User: The target is a DUF6894 domain-containing protein from Methylobacterium.

Target sequence: MPTRLYRFHCTDGHDLVADLRGKRLPTVALVRMHAERVALKLMRGGGKLDWSAWQVDVYDATGRPVTSKPFTDLLR

Starting antibody Fv, numbered sequentially along each chain: VH: EVQLVESGGGLVQPGGSLRLSCEASEITLEDYEMNWVRQAPGKGLEWVSIIVDEDDIHYADSVKGRFTISRDNSKNTMYLQMNSLRAEDTAVYYCAREFEFDAFDFWGQGTLVTVSS VL: QSVLTQPPSVSAAPGQKVTISCSGSSSNPFSGDISWYQQLPGTAPKLLIYDNNKRASGIPDRFSGSKSGTSATLGITGLQTGDEADYYCGTSDYTTPRDVFGGGTKLTVL

Predicted complex (target, then binder):
Amino acid sequence: MPTRLYRFHCTDGHDLVADLRGKRLPTVALVRMHAERVALKLMRGGGKLDWSAWQVDVYDATGRPVTSKPFTDLLR
Amino acid sequence: EVQLVESGGGLVQPGGSLRLSCEASEITLEDYEMNWVRQAPGKGLEWVSIIVDEDDIHYADSVKGRFTISRDNSKNTMYLQMNSLRAEDTAVYYCAREFEFDAFDFWGQGTLVTVSS
Amino acid sequence: QSVLTQPPSVSAAPGQKVTISCSGSSSNPFSGDISWYQQLPGTAPKLLIYDNNKRASGIPDRFSGSKSGTSATLGITGLQTGDEADYYCGTSDYTTPRDVFGGGTKLTVL
Repeated sequence: MPTRLYRFHCTDGHDLVADLRGKRLPTVALVRMHAERVALKLMRGGGKLDWSAWQVDVYDATGRPVTSKPFTDLLR
Repeated sequence: EVQLVESGGGLVQPGGSLRLSCEASEITLEDYEMNWVRQAPGKGLEWVSIIVDEDDIHYADSVKGRFTISRDNSKNTMYLQMNSLRAEDTAVYYCAREFEFDAFDFWGQGTLVTVSS
Repeated sequence: QSVLTQPPSVSAAPGQKVTISCSGSSSNPFSGDISWYQQLPGTAPKLLIYDNNKRASGIPDRFSGSKSGTSATLGITGLQTGDEADYYCGTSDYTTPRDVFGGGTKLTVL
């Protein structure tokens, strides 16, 4: 199945953690799964920071927005 | 069965050049994040380069400016052009496929590059 | 210069259990998920574990992985002489960007 290149940037509206590599994925389901993994990795590595304003913004190779996922959707 | 076959290794003098090839079967290289990983004799694995897309290419600092990764999608082949070779570049060079979990799930058998006077 | 640290060697008798550790730097807030690779003598590496704890296709369940904080562990139970190999952990960093391997651990089965 063909893949497309996506970028998974994390932001709280002020600070940006840019995805300088990108990820090739074949389906929107895998795009959503990877966005969750990116957010969880950042929260795990960032320690006790307040993540409540953070989200993952996903873009395709042409810079068009694909989806966004607030970090609060992943907190339990 | 997915197969990755490296070729182009050999003996070269310091300052010389070689081009390595990685030919894939049963997969389309363009769909995957393809990597070069090297292993000096008796040493561990060292990541060298990744091609995510033609405009999305990254290198280890130790090879930046000297090595160029590329691919020819019509031949389903990835390349590593190695210029200004040094003794410390002596290694077995592997091509490896990386996919959705950032793991190298398929590896070639490697091609040996020896840089020696 | 690896940011992933492994013991240089471990050993155990056939039938026993062994663990191999992989410790990351706590100064890297973007610690990735850990993969594990087996390299039998004279062969290419082979993926054992991805996503910290998932076995690659065809890998028997006596191989297991776990991760806690900056530390990951490969476990091997029911050791066989054919498990004698070098083992590497690996991870990705999207912000620098780069892939990183641990220094490797030689497993000897006595």

Reply: All structures and outcomes discussed here are computed predictions, not experimental measurements.

User: With the starting design as the template, does the variant with heavy-chain Glu30Asn and Val52Asp bind more or less avidly?

Reply: Far less avidly, the predictions say. In the template, Glu30 in CDR-H1 and Val52 in CDR-H2 both hydrogen-bond to target Arg24 through their backbones, and Val52 also packs against it. The variant has no reliable pose, so neither swap can be singled out.

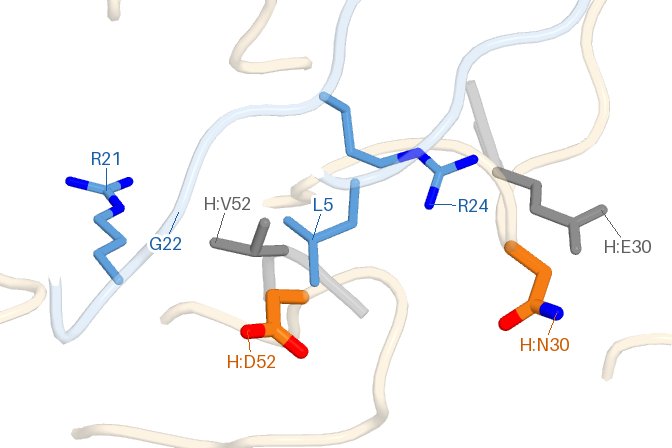
Heavy-chain Glu30Asn and Val52Asp near target Arg21 and Arg24, with old side chains gray, new ones orange and target residues blue. Dashes in these pictures mark polar contacts in a single prediction; a bond that most other predictions lack is treated as absent in the text.

User: Characterise the effect of heavy-chain Asp31Thr with Asp102Tyr.

Reply: Very unfavourable: predicted binding suffers badly. Asp31 lies against target Pro2 and Thr3, hydrogen-bonding to the latter, while Asp102 in CDR-H3 forms salt bridges with target Arg21, Lys23 and Lys41. The variant's placement is uncertain, but leaving that basic cluster without its acid is a plausible cost.

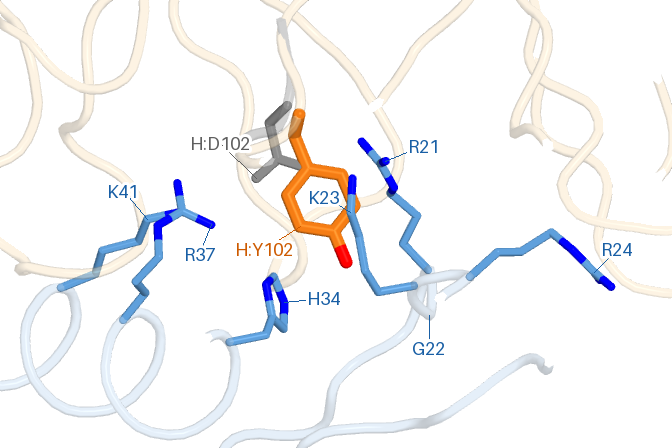
Heavy-chain Asp102Tyr, overlaid on the template's pose, near target Arg21, Lys23 and Lys41.

User: What would you anticipate from heavy-chain Asp53Val and His58Val?

Reply: A steep decline in predicted binding. In CDR-H2, Asp53 only grazes target Leu5 and Arg24, and His58 brushes target Leu20 and Arg21. Such slight contacts don't explain why the variant finds no dependable pose.

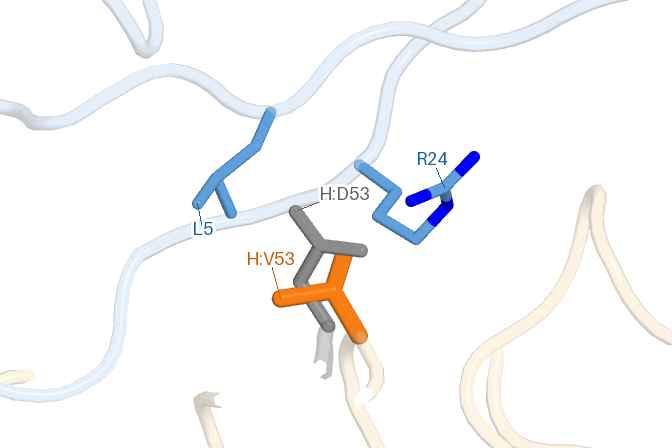
Heavy-chain Asp53Val beside target Leu5 and Arg24.

User: Is the heavy-chain Asp56Ser variant predicted to bind more strongly?

Reply: Yes, and it becomes the template. Asp56 in CDR-H2 forms a salt bridge with target Arg7, whereas Ser56 hydrogen-bonds to the backbone of target Arg21. The gain comes even though heavy-chain Phe99 loses its backbone bond to target Lys23 and light-chain Phe30 leaves target Val17 and Leu42. A small, neutral hydroxyl may fit closer to the target's backbone than a carboxylate can.

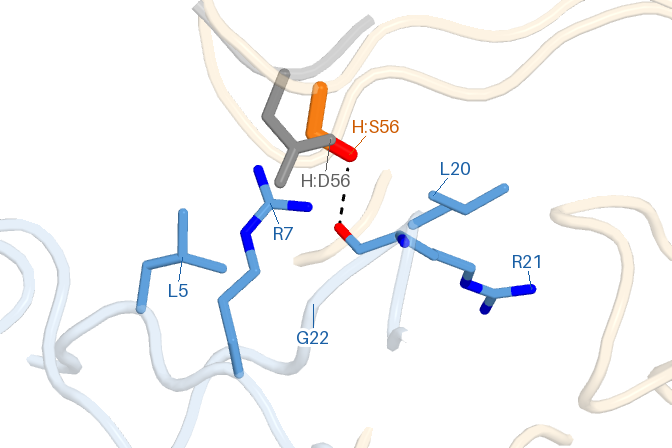
Heavy-chain Asp56Ser with target Arg7 and Arg21.

User: Predict the outcome of heavy-chain Glu33Gln on complex formation.

Reply: It is predicted to be disfavoured. Gln33 in CDR-H1 keeps the glutamate's packing against target Lys23 and its hydrogen bond to the backbone of target Arg24, but loses the salt bridges to Arg21 and Lys23. New backbone bonds elsewhere don't compensate. The side chains are nearly the same shape, so the charge is probably what matters.

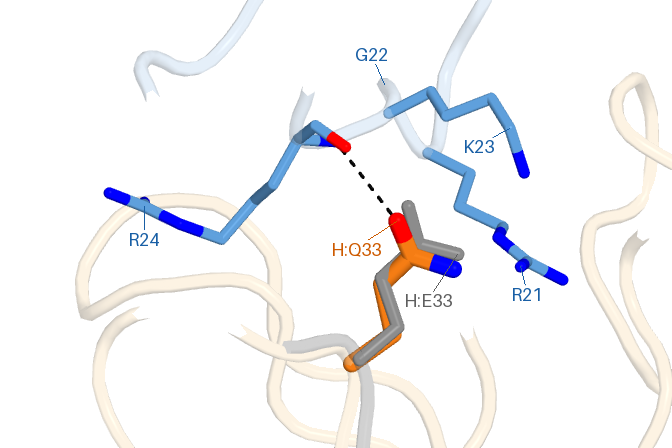
Heavy-chain Glu33Gln beside target Arg21, Lys23 and Arg24.

User: Does heavy-chain Glu33Gln with light-chain Phe30Ile bind more or less avidly than the template?

Reply: Less avidly, by prediction. Gln33 again gives up its salt bridges, and light-chain Asp33 lets go of target Lys41. Neither Phe30 nor Ile30, in CDR-L1, holds a lasting contact, so the missing charge remains the likelier cause.

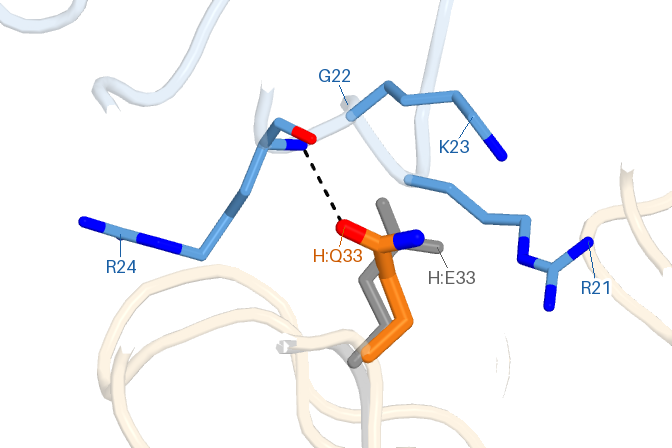
Heavy-chain Glu33Gln with target Arg21, Gly22, Lys23 and Arg24.

User: How do heavy-chain Glu33Gln and Glu100Trp together affect binding?

Reply: Neutrally: predicted binding is about the same, and the template stays. Glu100 in CDR-H3 rests against target Leu30, with a backbone bond to target Arg37. Trp100 instead packs against target Pro26, with a backbone bond to Lys23. Gln33 still lacks its salt bridges, though heavy-chain Glu98 gains one to target Lys23. Since Glu33Gln alone does worse, tryptophan seems to offset the loss.

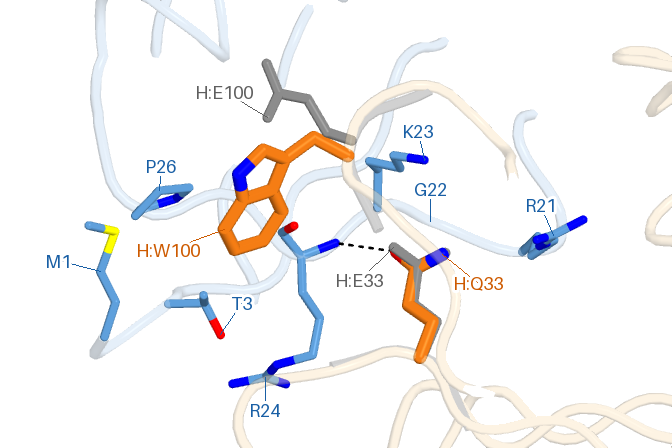
Heavy-chain Glu100Trp and Glu33Gln near target Lys23, Arg24 and Pro26.

User: What would you expect from heavy-chain Glu100Asn and light-chain Pro29Asp?

Reply: Essentially no change in predicted binding, so neither is kept. Asn100 retains the backbone bond to target Arg37 but loses the packing against Leu30. Light-chain position 29 has no persistent contact before or after. The charge of heavy-chain Glu100 looks dispensable.

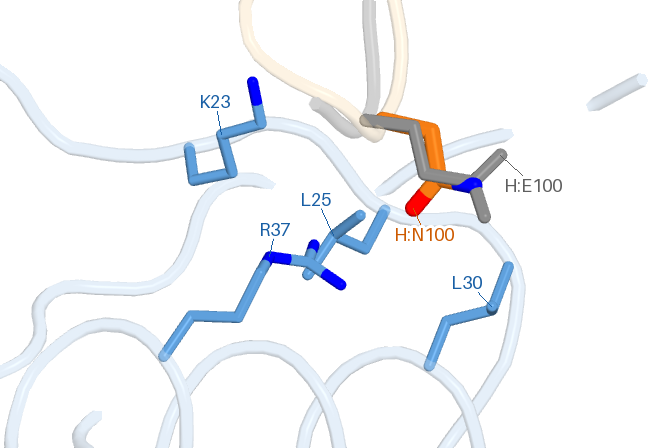
Heavy-chain Glu100Asn near target Leu30 and Arg37.

User: Is the variant with heavy-chain Glu33Trp and Ser56Glu predicted to bind more strongly?

Reply: No, it appears far weaker and cannot be placed with confidence. The swaps remove both the acid that pairs with target Arg21 and Lys23 and the serine that bonds to the Arg21 backbone. Each replacement is larger, so crowding may contribute too.

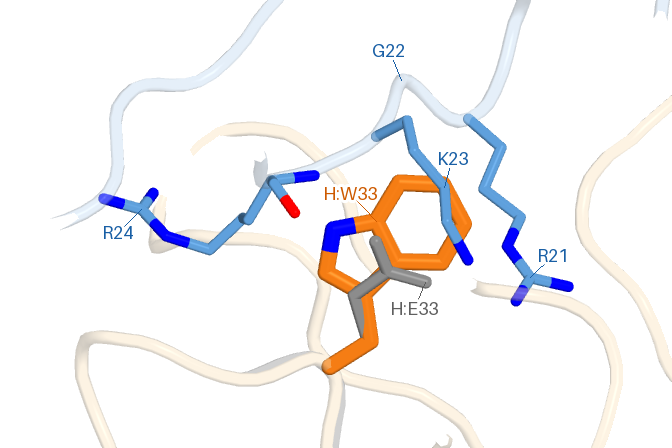
Heavy-chain Glu33Trp, overlaid on the template's pose, beside target Arg21, Lys23 and Arg24.

User: Predict how heavy-chain Asp102Ile with light-chain Ser31Phe affects complex formation.

Reply: It is predicted to be strongly disfavoured, with no trustworthy pose. Asp102 now pairs with target Arg21, Lys23, Arg37 and Lys41, charges that isoleucine cannot balance. Ser31 merely skims target Lys41, Arg44 and Gly45. Losing Asp102 is the likelier cause, although this swap, like Asp102Tyr, comes with a partner.

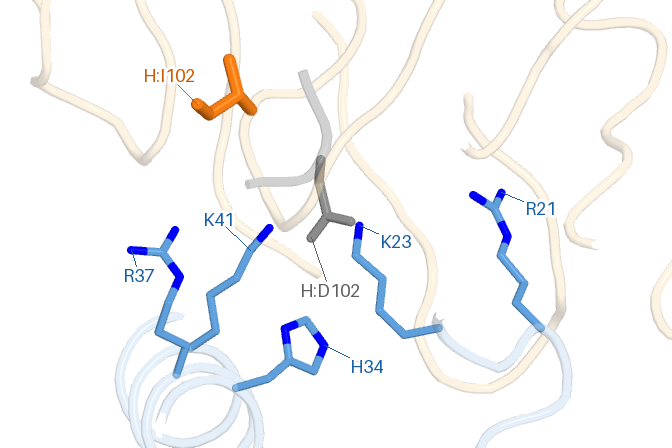
Heavy-chain Asp102Ile among target Arg21, Lys23, Arg37 and Lys41.

User: Does heavy-chain Glu100Trp with light-chain Phe30Ile bind more or less avidly?

Reply: More avidly, as modelled, and both swaps enter the template. Trp100 gives up the backbone bond to target Arg37 but spreads across Thr3, Leu25, Pro26 and Leu30, a largely nonpolar patch suited to a broad aromatic ring. Heavy-chain Phe99 leaves target Pro26 and regains its bond to Lys23. Ile30 stays clear of the target and did not rescue Glu33Gln, so tryptophan probably supplies the gain.

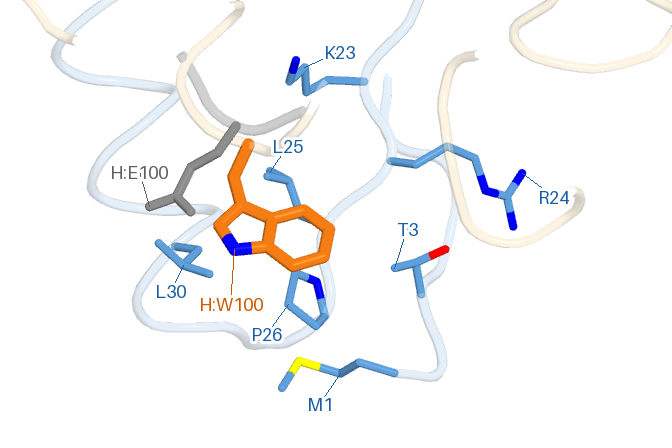
Heavy-chain Glu100Trp with target Thr3, Leu25, Pro26 and Leu30.

User: Characterise the effect of heavy-chain Phe99Asn with light-chain Gly32Glu.

Reply: Favourable: predicted binding improves, and this becomes the template. Asn99 keeps the backbone bond to target Lys23, which needs no aromatic ring. Gly32 just reaches target Lys41, while Glu32 makes no stable contact. Heavy-chain Trp100 adds packing against target Arg24, but heavy-chain Ile50 eases off target Arg21 and light-chain Asp33 loses its salt bridge to target Arg44. These shifts don't clearly explain the gain.

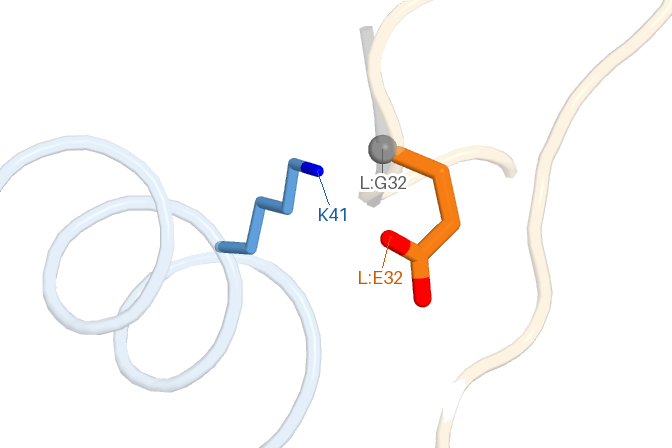
Light-chain Gly32Glu near target Lys41.

User: What would you anticipate from heavy-chain Trp100Glu and light-chain Tyr94Leu?

Reply: A decline in predicted binding. Glu100 makes only glancing contacts, where tryptophan covers target Thr3, Arg24, Leu25, Pro26 and Leu30. In CDR-L3, Tyr94 lies against target Arg21, whereas Leu94 meets Lys41 and Leu42. Heavy-chain Glu33 also loses its salt bridge to target Arg21. Uncovering the nonpolar patch probably accounts for part of the drop.

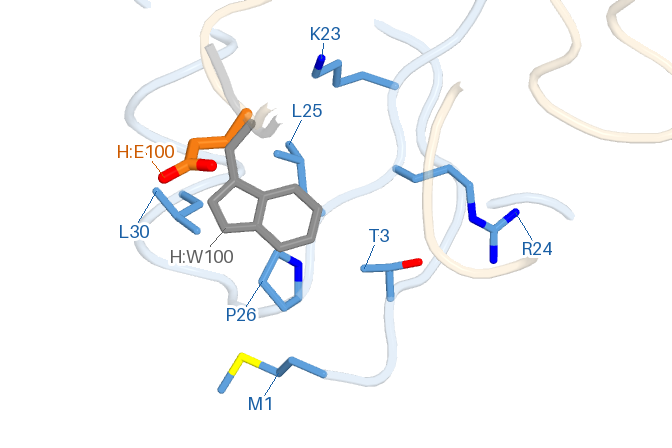
Heavy-chain Trp100Glu near target Thr3, Leu25, Pro26 and Leu30.

User: Is the variant with heavy-chain Ile50Tyr and light-chain Tyr94Gly predicted to bind more strongly?

Reply: No, it appears comparable, and the template stands. Tyr50 in CDR-H2 presses against target Arg21, which Ile50 hardly reaches, while Gly94 gives up most of its contact there. One ring may be standing in for the other. Elsewhere, heavy-chain Asp102 loses its salt bridge to target Arg21 and light-chain Asp33 regains one to target Arg44.

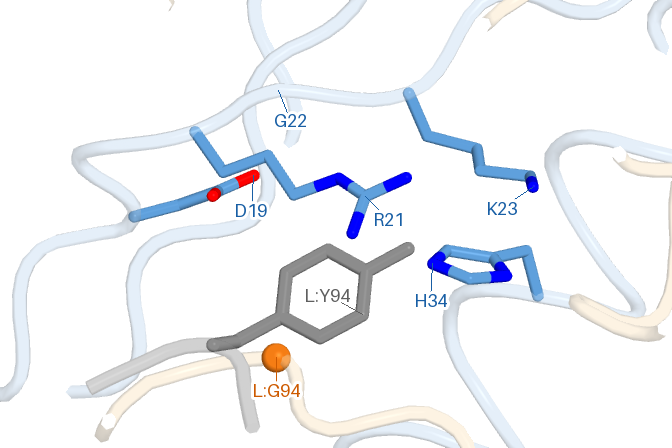
Light-chain Tyr94Gly near target Asp19, Arg21 and Lys23.

User: Predict the outcome of heavy-chain Trp100Asp with light-chain Tyr94Lys.

Reply: Complex formation is predicted to be heavily disfavoured. Of the tryptophan's patch, the short Asp100 packs only against target Leu25. Lys94 still lies against target Arg21, but brings a positive charge close to it. Lost packing and repulsion probably add up.

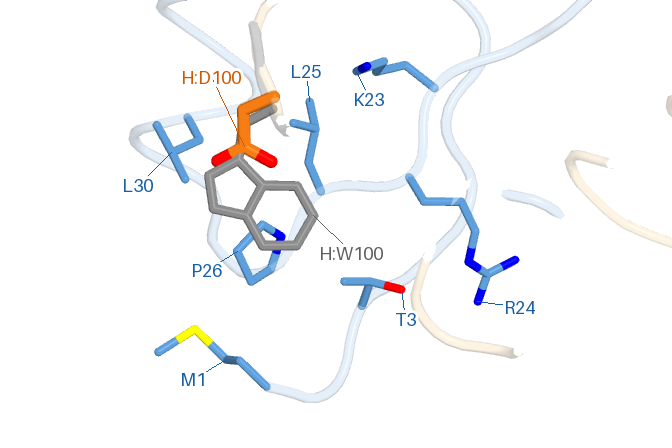
Heavy-chain Trp100Asp near target Thr3, Leu25, Pro26 and Leu30.

User: Does heavy-chain Glu33Tyr with light-chain Asp33Trp bind more or less avidly?

Reply: Far less avidly, in the prediction, and no convincing pose emerges. Glu33 pairs with target Arg21 and Lys23, and Asp33 with target Arg37 and Lys41. Bulky, neutral rings can replace neither set of salt bridges, which likely explains the fall.

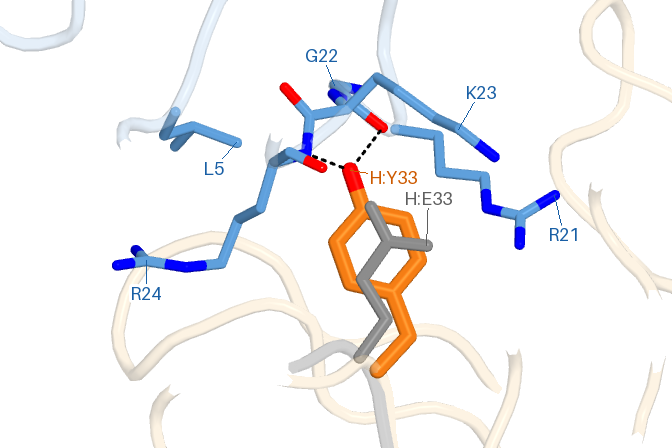
Heavy-chain Glu33Tyr beside target Arg21, Lys23 and Arg24.

User: Which design comes out best overall?

Reply: The one carrying heavy-chain Asp56Ser, Phe99Asn and Glu100Trp with light-chain Phe30Ile and Gly32Glu. It is predicted to bind far better than the start, with a confidently modelled interface.

Final sequences: VH: EVQLVESGGGLVQPGGSLRLSCEASEITLEDYEMNWVRQAPGKGLEWVSIIVDEDSIHYADSVKGRFTISRDNSKNTMYLQMNSLRAEDTAVYYCARENWFDAFDFWGQGTLVTVSS VL: QSVLTQPPSVSAAPGQKVTISCSGSSSNPISEDISWYQQLPGTAPKLLIYDNNKRASGIPDRFSGSKSGTSATLGITGLQTGDEADYYCGTSDYTTPRDVFGGGTKLTVL

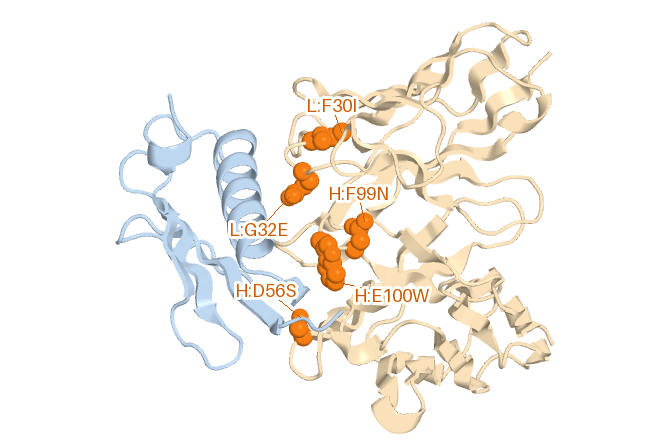
The whole final complex, with the target pale blue, the binder pale orange and side chains that differ from the start as orange spheres.

User: What does this target want from a binder?

Reply: The predictions favour acids facing its basic residues: heavy-chain Glu33, Glu98 and Asp102 around target Arg21 and Lys23, with Asp102 also reaching Arg37; light-chain Asp33 against target Arg37 and Lys41; and light-chain Asp51 against target Arg37. Heavy-chain Glu33 has the most direct support, from a lone swap.

Acids are not favoured everywhere. Heavy-chain position 56 does better with a small serine bonding to the target's backbone, and position 100 with a tryptophan covering target Thr3, Leu25, Pro26 and Leu30. Heavy-chain Glu30, Asp31 and Asn99 add backbone hydrogen bonds, and a tyrosine against target Arg21 seems useful, from light-chain position 94 or perhaps heavy-chain position 50.

The predictions argue against neutral or bulky replacements for the central acids, an acid at heavy-chain position 100, and a positive charge beside target Arg21, though most of this evidence comes from paired swaps.